How substitutions in a nanobody change its predicted fit to an ABM domain

The target is an ABM domain-containing protein from Alphaproteobacteria, and the sequence shown may be only one domain of it. ABM domains are small folds of helices and strands, named after the antibiotic biosynthesis monooxygenases.

Target sequence: MYIVAVNLVVDPKDADTFAERIKQHAKNSLTQSGCLGFSISRDHENPASFHLWEVYKDAAAFDAHKTADFMAEFSKFAGPLVKNRVLATGSLIA

The binder is a nanobody, a single antibody domain that reaches its target mainly through three loops, CDR1, CDR2 and CDR3. Its residues are numbered sequentially along the chain, not by an antibody scheme.

Starting binder sequence: EVQLVESGGGLVQPGGSLRLSCAASGVDYDFLLAGWFRQAPGKGREFVATHLRSKYESRTNYADSVKGRFTISRDNAGNSVYLQMNSLRAEDTAVYYCLFDLLFGGRGEENYFYWGQGTQVTVSS

Backbone model:
């Protein structure tokens, strides 16, 4: 399984709006058969910081996710709001 | 601002070939996913091909429908991505879009994900 861990930080004034929209993004992502998990948490110390844990069947499933219509729509929404993004990829080992 | 410009589409007979190009300015990042998707009339987006290049991960992936017929590549600078399409079939008729995803960011980029306006590919007798 291919793991994608993401941290997204937005301006604090946008944090509540972002939280609502990204929940829909998680639902949309789980409609893809190759997306096996999509969990989002809000950081305890900085509520404008969001942690995403994404689980894909393989790297090809992640690449297909990046081409989906809902991904493009989320990117249009998130692009202007996200001040910082860190993304890591990995193989599941436990 | 990053802008993506697709070219190379057109009308071709079944069995023919086309090479699509996608040029971008201002991108040369350590971790970049580049690729192509397509959309036929009345259908949703379909993944076609991707190329990932970073210090630690390098791969290409293809949709099963195009494996062995299409080849994705990038120039040395990484600012252009290409799709060589051989043995074209009527079902390959679609608008083709390139995309760039700046997977490692955090330097105040306004956008991390880009795609172009599309180029039409028509496979017809």
């Amino acid at each position: 399984m291919y793991i994608v861990a993401v941290n997204l930080v937005v301006d604090p004034k946008d944090a509540d709006t972002f939280a609502e929209r990204i929940k829909q993004h998680a639902k949309n992502s789980l409609t893809q058969s190759g997306c096996l998990g999509f969990s989002i948490s809000r950081d305890h110390e900085n509520p404008a910081s969001f942690h995403l844990w994404e689980v894909y069947k393989d790297a090809a499933a992640f690449d297909a996710h990046k081409t989906a219509d809902f991904m493009a729509e989320f990117s249009k929404f998130a692009g202007p709001l996200v001040k910082n993004r860190v993304l890591a990829t990995g193989s599941l080992i436990a | 601002e990053v802008q993506l410009v697709e070219s190379g589409g057109g009308l071709v007979q079944p069995g023919g070939s086309l090479r699509l190009s996608c040029a971008a300015s201002g991108v040369d990042y350590d971790f970049l996913l580049a690729g192509w998707f397509r959309q036929a009339p009345g259908k949703g987006r379909e993944f076609v091909a991707t190329h990932l290049r970073s210090k630690y991960e390098s791969r290409t992936n293809y949709a099963d429908s195009v494996k062995g017929r299409f080849t994705i590549s990038r120039d040395n600078a990484g600012n252009s991505v290409y799709l060589q399409m051989n043995s074209l079939r009527a079902e390959d008729t679609a608008v083709y879009y390139c995309l760039f995803d700046l997977l490692f960011g955090g330097r105040g980029e306004e956008n991390y994900f880009y795609w172009g306006q599309g180029t039409q590919v028509t496979v017809s007798s």

No laboratory measurement stands behind this account: the structures and the outcomes alike are computed.

The site combines helical surface with strand edges. On the helices, the target offers small alanines (Ala59, Ala60, Ala64, Ala72), the acidic Asp63 and Asp69, and the basic Lys66. On the strands it offers Tyr2, Arg85, Leu87 and Thr89. In the starting model, binder CDR2 residues Thr50, Glu57 and Arg59 hold the region around target Tyr2 and Asp63. Binder CDR3 covers target Lys66, Val82, Arg85 and Leu87, while framework residues such as Arg45 and Trp115 flank the helices. In each step below, substitutions are made in the best design so far, called the template.

The first step combines R59E in CDR2 with L99S in CDR3. Binder Arg59 hydrogen-bonds to target Tyr2, lies against Tyr2 and Ala59, and forms a salt bridge with Asp63; binder Leu99 only grazes Lys66 and Thr67. The double variant is predicted to behave as a severely compromised binder, and the template stays. The model gives no reliable placement for the new side chains. A likely reason is charge: Glu59 would set a negative group near the negative Asp63, though the share of L99S is unknown.

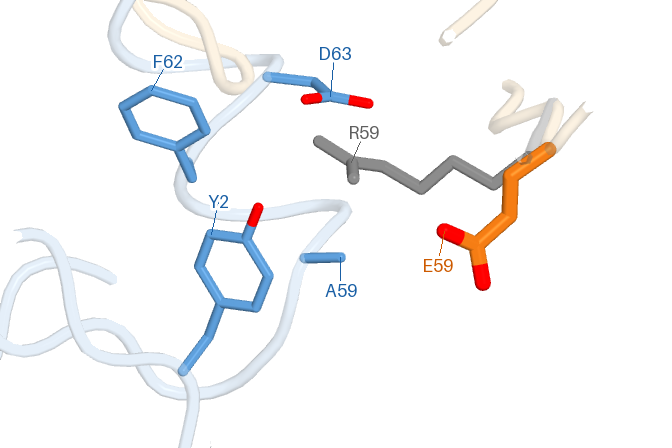
Close-up of R59E laid onto the earlier design's pose, with the old side chain gray, the new one orange, and target Tyr2, Ala59, Phe62 and Asp63 blue. Only one of the repeated predictions is pictured each time, with dashes for its possible hydrogen bonds; only those that persist from model to model count as bonds in the text.

The second step pairs two CDR3 substitutions, G106N and Y112E. Binder Gly106 sits at the margin of target Asn84 and Arg85, while Tyr112 rests on Val82 and Arg85. Predicted affinity for the target decreases relative to the template, which is kept. No new contacts can be read with confidence. Glutamate lacks the aromatic surface that tyrosine lays over Val82 and Arg85, which may matter more than any attraction between its charge and Arg85.

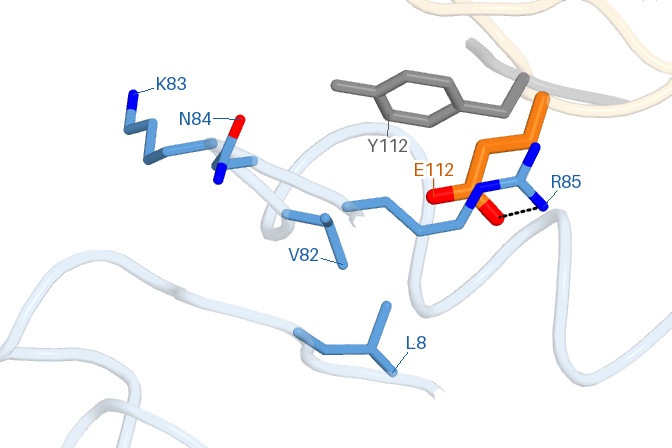
Close-up of Y112E, with target Leu8, Val82, Lys83, Asn84 and Arg85.

The third step joins R59F with two CDR3 substitutions, G106Q and N111L. Arg59 has the contacts already described, Gly106 is again marginal to target Asn84 and Arg85, and Asn111 lightly touches Gly79 and Pro80. In the triple variant, the interaction with the target is predicted to be greatly weakened, so the template is unchanged. The modelled pose is too uncertain to show what replaces the old contacts. Phenylalanine is large enough to fill space but carries no charge for Asp63, a plausible part of the loss.

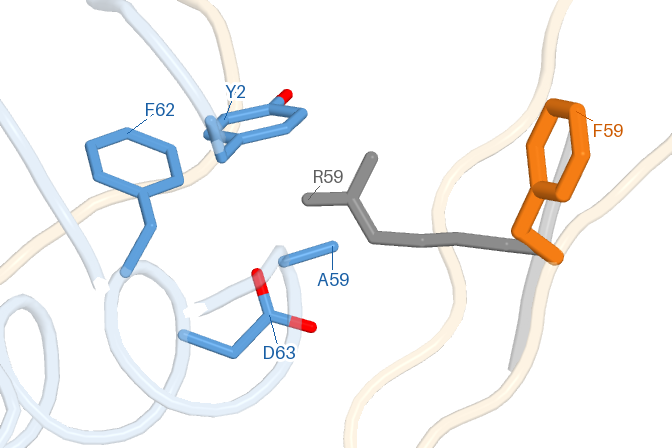
Close-up of R59F laid onto the earlier design's pose, with target Tyr2, Ala59, Phe62 and Asp63.

The fourth step is a single, conservative substitution, R59K. It keeps a positive charge where Arg59 bonds with target Tyr2 and Asp63. The variant is nevertheless predicted to behave as a severely compromised binder, and the template is retained. Lys59 has no dependable modelled position. Because nothing else changes, the predicted loss belongs to this residue. Positive charge alone seems insufficient; arginine's broader head group, with more hydrogen-bonding capacity, probably serves Tyr2 and Asp63 together better than lysine can.

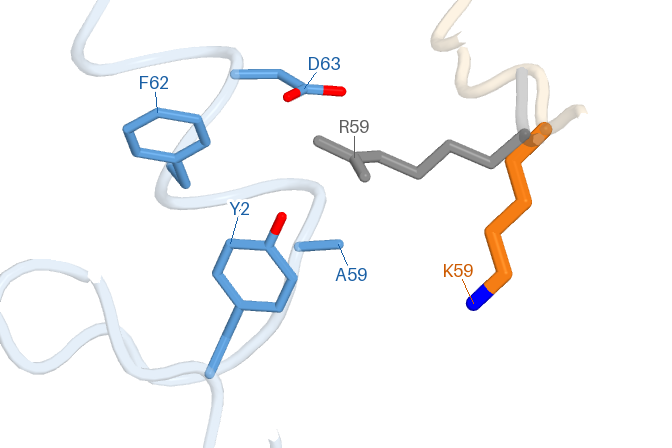
Close-up of R59K laid onto the earlier design's pose, with target Tyr2, Ala59, Phe62 and Asp63.

The fifth step combines R59T with G106Q. The first replaces the arginine that engages target Tyr2, Ala59 and Asp63; the second alters the glycine at the fringe of Asn84 and Arg85. Predicted affinity falls far below that of the template, which carries on. Again the model cannot place the new residues securely. Threonine is short and uncharged, so it probably cannot replace arginine's reach or its salt bridge, although G106Q may contribute.

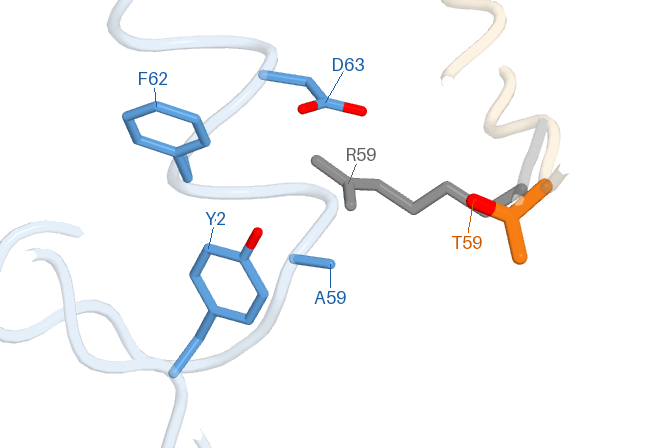
Close-up of R59T laid onto the earlier design's pose, with target Tyr2, Ala59, Phe62 and Asp63.

The sixth step makes three CDR3 substitutions, L103Q, F104Y and G108D. Binder Leu103 packs against target Leu87, Phe104 brushes the same leucine, and Gly108 comes only marginally near Lys83. In the triple variant, the interaction with the target is predicted to be weakened, and the template remains. The new contacts are unresolved. Glutamine is a poorer match than leucine for the hydrophobic Leu87, which may account for some of the loss, but the three effects cannot be separated.

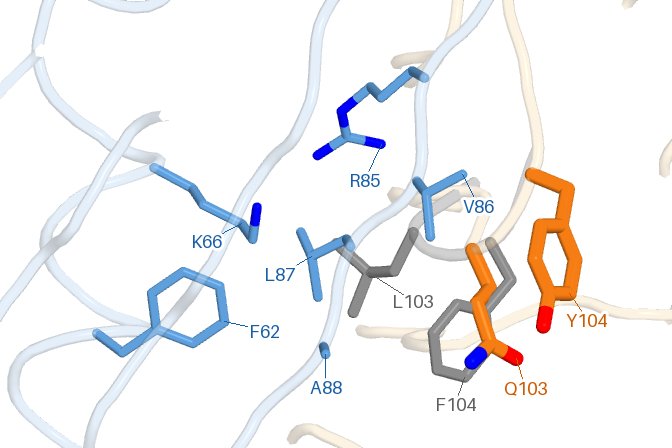
Close-up of L103Q and F104Y, with target Phe62, Lys66, Arg85, Val86, Leu87 and Ala88.

The seventh step pairs L102S and N111D, also in CDR3. The backbone of binder Leu102 hydrogen-bonds to target Arg85, and Asn111 lies loosely beside Gly79 and Pro80. The variant is predicted to behave as a binder about equivalent to the template, which is not replaced. Ser102 now makes only slight contact with Arg85, and Asp111 has no lasting partner on the target. The contacts do not explain why losing a hydrogen bond costs so little here.

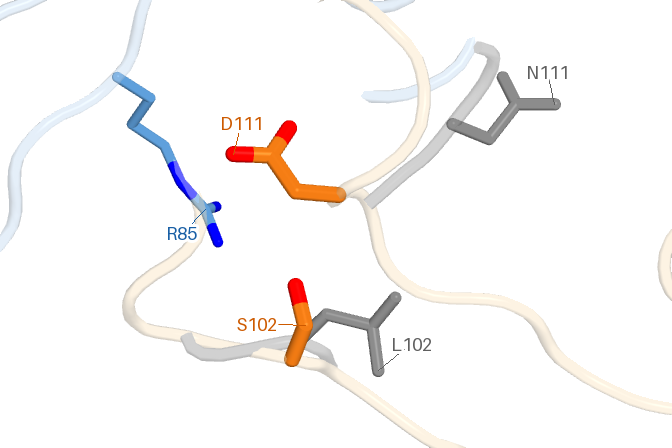
Close-up of N111D and L102S, the old binder laid onto the new pose, with target Arg85.

The eighth step joins E57Q in CDR2 with D101N in CDR3. Binder Glu57 hydrogen-bonds to target Tyr2 and Thr89 and packs on Tyr2; Asp101 forms salt bridges with Lys66 and Arg85. Predicted affinity decreases sharply relative to the template, which stays in place. No trustworthy contacts emerge for the new pair. Both substitutions swap an acid for its neutral amide, and Asn101 can no longer pair its charge with Lys66 and Arg85, a reasonable but unisolated explanation.

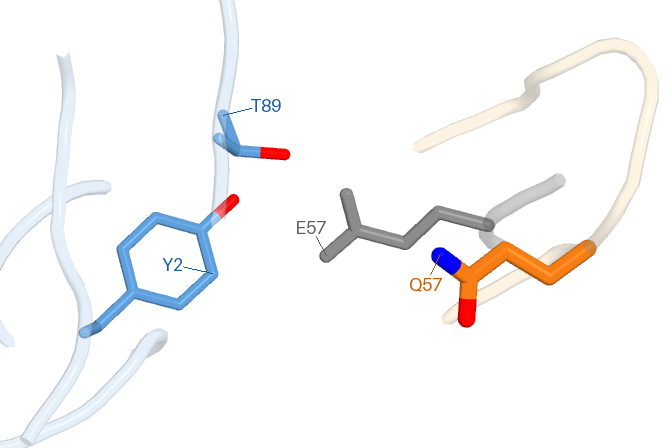
Close-up of E57Q laid onto the earlier design's pose, with target Tyr2 and Thr89.

The ninth step brings three CDR3 substitutions together: R107K, Y112W and F113L. Binder Arg107 has no steady partner, Tyr112 packs on target Val82 and Arg85, and Phe113 packs on Lys66 and Ser75. In this variant, the interaction with the target is predicted to be strengthened, and it becomes the new template. The pose shifts. Trp112 now covers Ser75, Ala78, Gly79, Val82 and Arg85, Leu113 moves onto Met71, and Lys107 still lacks a steady contact. Binder Leu32 and Tyr56 gain contact with Leu87, while Arg45 loses its salt bridge with Asp69. Tryptophan's larger aromatic surface may help, but the credit is shared.

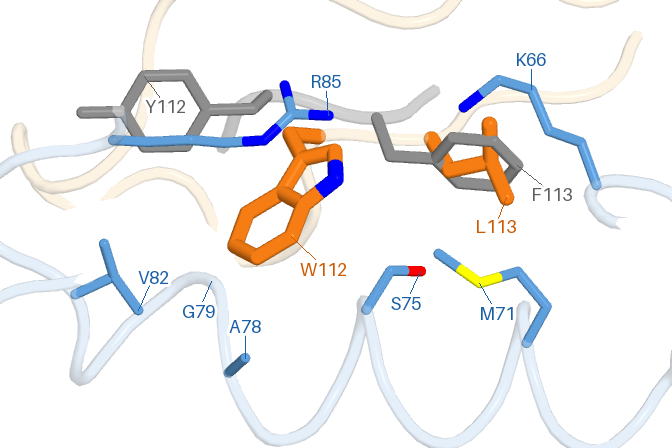
Close-up of Y112W and F113L, with target Lys66, Met71, Ser75, Ala78, Gly79, Val82 and Arg85.

The tenth step combines L33D in CDR1, E57V in CDR2 and W112Q in CDR3. Binder Leu33 packs on target Lys66, Glu57 bonds with Tyr2 and Thr89, and Trp112 spreads over the patch from Ser75 to Arg85. The variant is predicted to behave as a severely compromised binder, so the template does not change. Its contacts cannot be assigned reliably. Gln112 gives up the broad aromatic surface of tryptophan, one probable cause among three candidates.

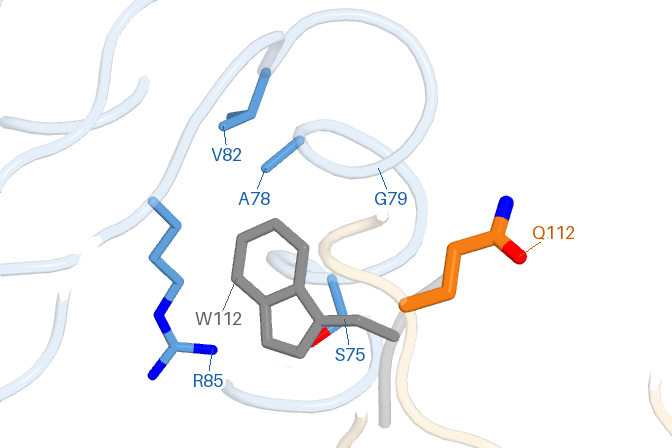
Close-up of W112Q, with target Ser75, Ala78, Gly79, Val82 and Arg85.

The eleventh step is L113Q alone. Binder Leu113, in CDR3, packs on target Met71. Predicted affinity drops far below the template's, and the template is kept. The model offers no secure view of Gln113. As a single substitution, this one isolates the position: a polar amide probably suits the hydrophobic Met71 much less well than leucine does.

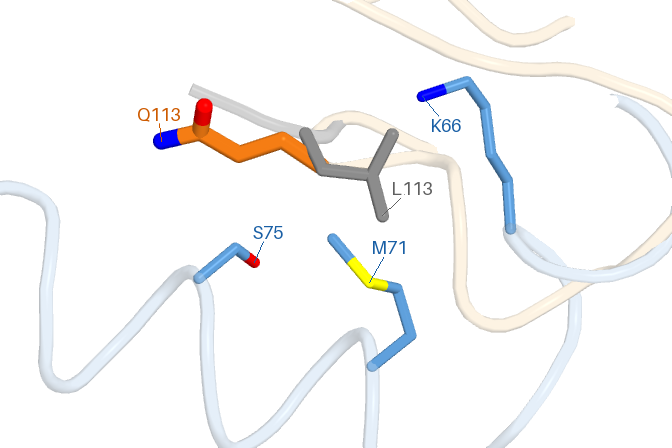
Close-up of L113Q laid onto the earlier design's pose, with target Lys66, Met71 and Ser75.

The twelfth step is another single substitution, L52Q in CDR2. Binder Leu52 makes only light contact with target Tyr2 and Phe62. In the variant, the interaction with the target is nonetheless predicted to be greatly weakened, and the template stands. Gln52 cannot be placed with confidence. A polar side chain beside two aromatic residues may be unfavorable, but such slight starting contacts do not fully explain so large an effect.

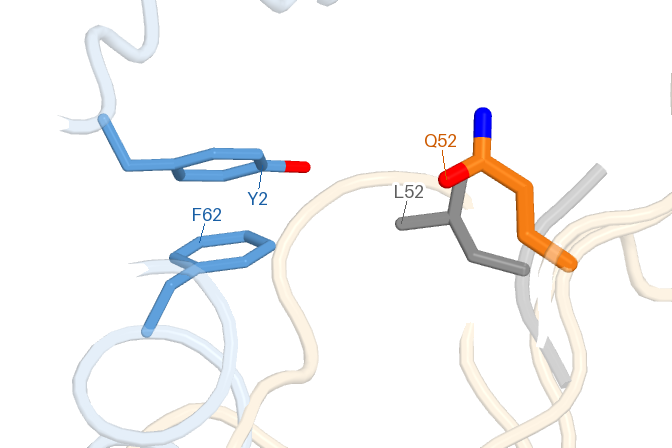
Close-up of L52Q laid onto the earlier design's pose, with target Tyr2 and Phe62.

The thirteenth step pairs L32D in CDR1 with L102R in CDR3. Binder Leu32 packs on target Leu87, and the backbone of Leu102 hydrogen-bonds to Arg85. The variant is predicted to behave as a much improved binder and becomes the template. Neither Asp32 nor Arg102 keeps a steady contact with the target. Instead the pose shifts: binder Arg45 packs on Asp69 again, Phe47 on Ala64 and Arg59 on Ala59, while Tyr56 leaves Leu87 and Ala88 and Leu99 leaves Lys66. The gain may come through this resettling, but the contacts do not show how the two substitutions cause it.

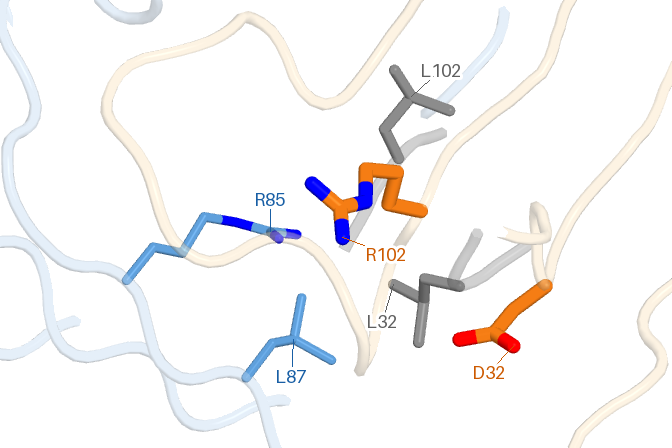
Close-up of L32D and L102R, with target Arg85 and Leu87.

The fourteenth step is E57F alone, in CDR2. Binder Glu57 hydrogen-bonds to target Tyr2 and Thr89 and packs on Tyr2. Predicted affinity decreases relative to the template, which is retained. Phe57 finds no steady place on the target, and Arg59 also loses its hydrogen bond to Tyr2. New contacts elsewhere, including salt bridges from binder Arg45 to Asp69 and Glu109 to Lys83, do not appear to compensate. Phenylalanine's side chain cannot make the hydrogen bonds that glutamate provides, the likeliest reason.

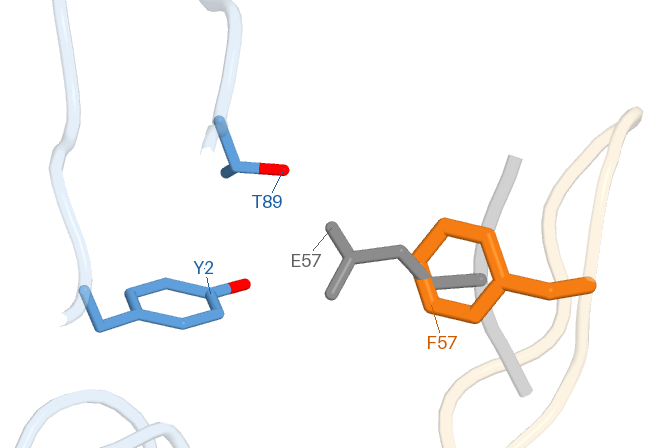
Close-up of E57F, with target Tyr2 and Thr89.

The fifteenth step is D101E alone, in CDR3. Binder Asp101 forms a salt bridge with target Lys66, and the substitution preserves its charge while lengthening the side chain. In the variant, the interaction with the target is predicted to be greatly weakened, and the template is unchanged. Glu101 actually bridges both Lys66 and Arg85, so the salt bridges themselves do not explain the result. Elsewhere, binder Arg45 leaves Asp69, Arg59 leaves Ala59 and Leu103 leaves Phe62. The extra length may disturb the surrounding fit.

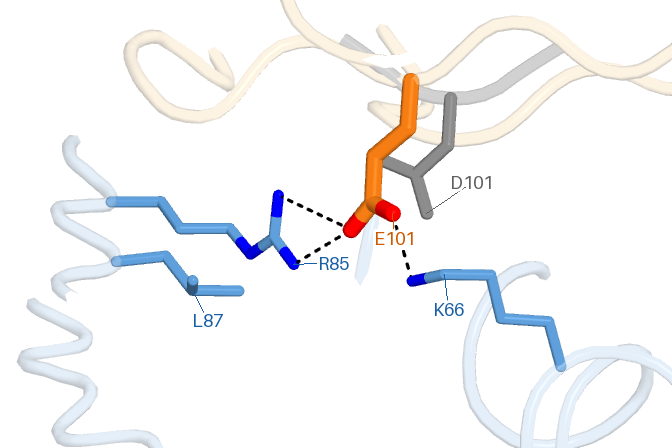
Close-up of D101E, with target Lys66, Arg85 and Leu87.

The sixteenth step is G108V alone, in CDR3. Binder Gly108 lies at the edge of target Val82, Lys83, Asn84 and Arg85. The variant is predicted to behave as an improved binder and becomes the template. Val108 itself has no steady contact. Around it, however, the side chain of binder Lys107 gains hydrogen bonds to the backbone of Gly79 and Val82, and that of Asn111 gains one to the backbone of Ser75, while a backbone bond between Glu109 and Val82 is lost. Valine is bulkier than glycine and usually leaves a loop less flexible, so the benefit may be indirect.

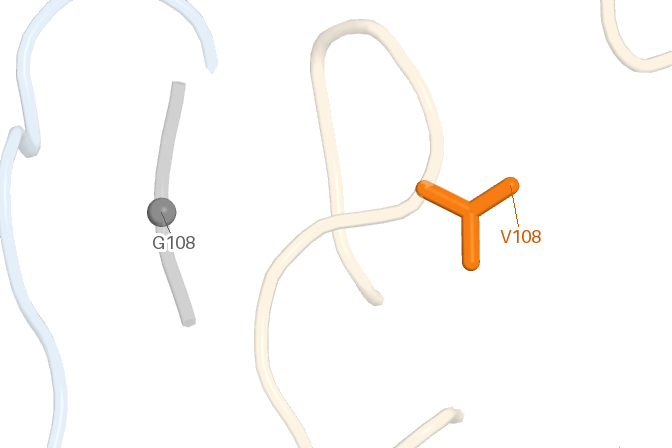
Close-up of G108V, the old binder laid onto the new pose, with no target residue close enough to be drawn.

The seventeenth step is R59L alone. In the current template, binder Arg59 hydrogen-bonds to target Tyr2, packs on Ala59 and pairs with Asp63. Predicted affinity falls far below the template's, and the template continues. Leu59 has no well-defined modelled contacts. Leucine can offer hydrophobic surface, but neither charge nor hydrogen bonds, which probably leaves Tyr2 and Asp63 unsatisfied.

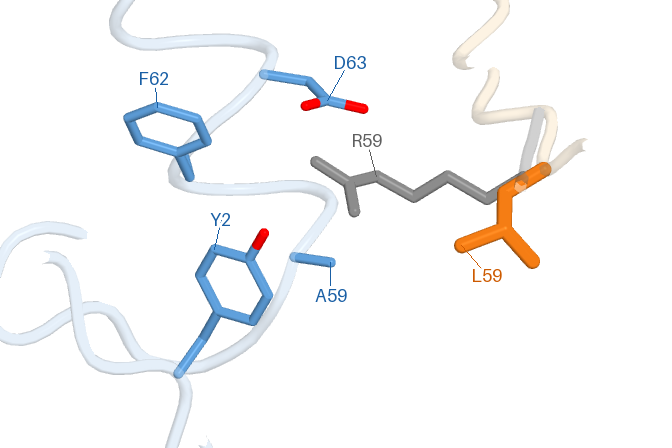
Close-up of R59L laid onto the earlier design's pose, with target Tyr2, Ala59, Phe62 and Asp63.

The eighteenth step combines F104I and L113I in CDR3. Binder Phe104 packs on target Leu87 and Thr89, and Leu113 on Met71 and Ser75. In the double variant, the interaction with the target is predicted to be greatly weakened, so the template remains. Ile104 only skims Leu87, and Ile113 lies lightly near Lys66 and Ser75. The hydrogen bonds of Lys107 and Asn111 also vanish, though Val108 now packs on Arg85. Isoleucine is smaller than phenylalanine and is branched differently from leucine, so poorer packing is a likely cause at either position or both.

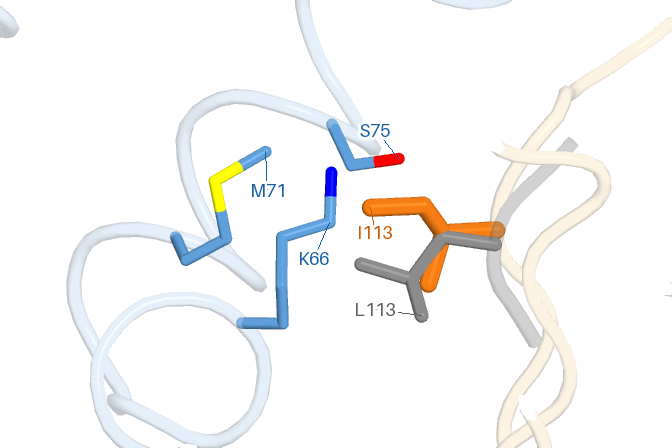
Close-up of L113I, with target Lys66, Met71 and Ser75.

The nineteenth step joins R59H with D101R. Binder Arg59 holds target Tyr2, Ala59 and Asp63, and Asp101 forms its salt bridge with Lys66. The variant is predicted to behave as a severely compromised binder, and the template is not replaced. The model does not settle the new contacts. Arg101 would place a positive charge near the positive Lys66, a probable source of repulsion, while the contribution of His59 remains unseparated.

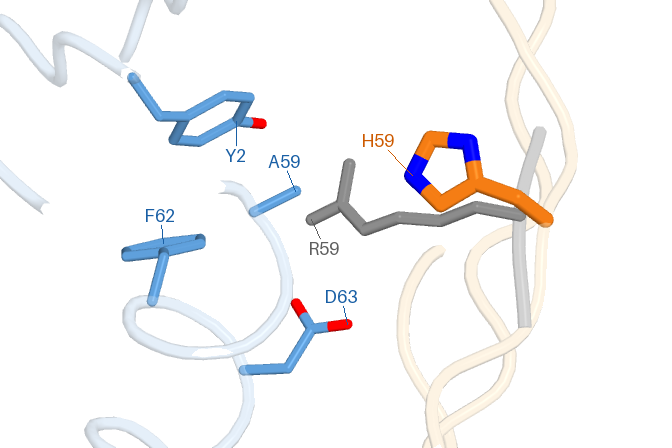
Close-up of R59H laid onto the earlier design's pose, with target Tyr2, Ala59, Phe62 and Asp63.

The best design overall is therefore the template that G108V produced. It differs from the starting binder by L32D, L102R, R107K, G108V, Y112W and F113L, and is predicted to bind far better.

Final binder sequence: EVQLVESGGGLVQPGGSLRLSCAASGVDYDFDLAGWFRQAPGKGREFVATHLRSKYESRTNYADSVKGRFTISRDNAGNSVYLQMNSLRAEDTAVYYCLFDRLFGGKVEENWLYWGQGTQVTVSS

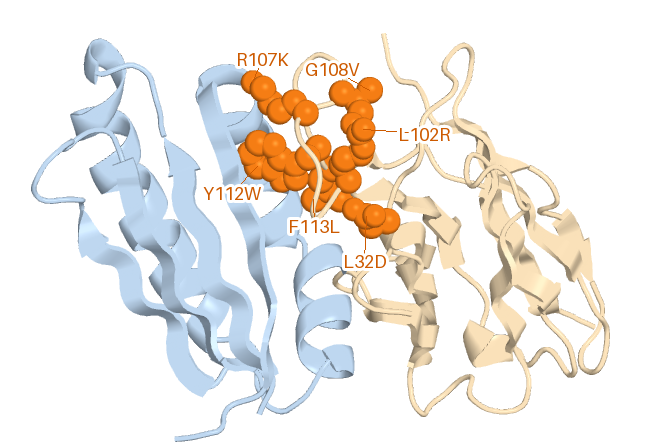
The whole final complex, target pale blue and binder pale orange, with the side chains that differ from the start shown as orange spheres.

Taken together, the predictions favor a binder that meets this target with distinct chemistry in each region. Near target Tyr2 and Asp63, they favor arginine at binder position 59. Lysine and leucine each fail there alone, and glutamate, phenylalanine, threonine and histidine fail in combinations. Beside it, glutamate at 57 suits Tyr2 and Thr89: phenylalanine is worse on its own, while glutamine and valine appear only in poorer combinations. Leucine at 52 is also worth keeping, since glutamine alone is strongly disfavored.

Facing target Lys66, aspartate at 101 is favored. Even glutamate, with the same charge, is predicted to do much worse, so size matters as well as sign; the asparagine and arginine results are shared with other substitutions. Against Met71 and Ser75, leucine at 113 looks well suited. Glutamine there is clearly disfavored, isoleucine probably so. A broad aromatic residue at 112, tryptophan in the best design, covers the patch around Gly79, Val82 and Arg85, though its benefit was never isolated. Hydrophobic side chains at 103 and 104 likewise match Leu87, with evidence only from combined changes.

Some useful positions barely touch the target. Valine at 108 helps on its own, apparently through its neighbors, whereas aspartate there appears only in a weaker triple variant. Aspartate at 32 and arginine at 102 help as a pair, for reasons the contacts leave open. The predictions thus advise against disturbing the arginine and the acids that hold the charged and polar sites, against polar replacements where the target is hydrophobic, and against assuming that a similar side chain will do the same job.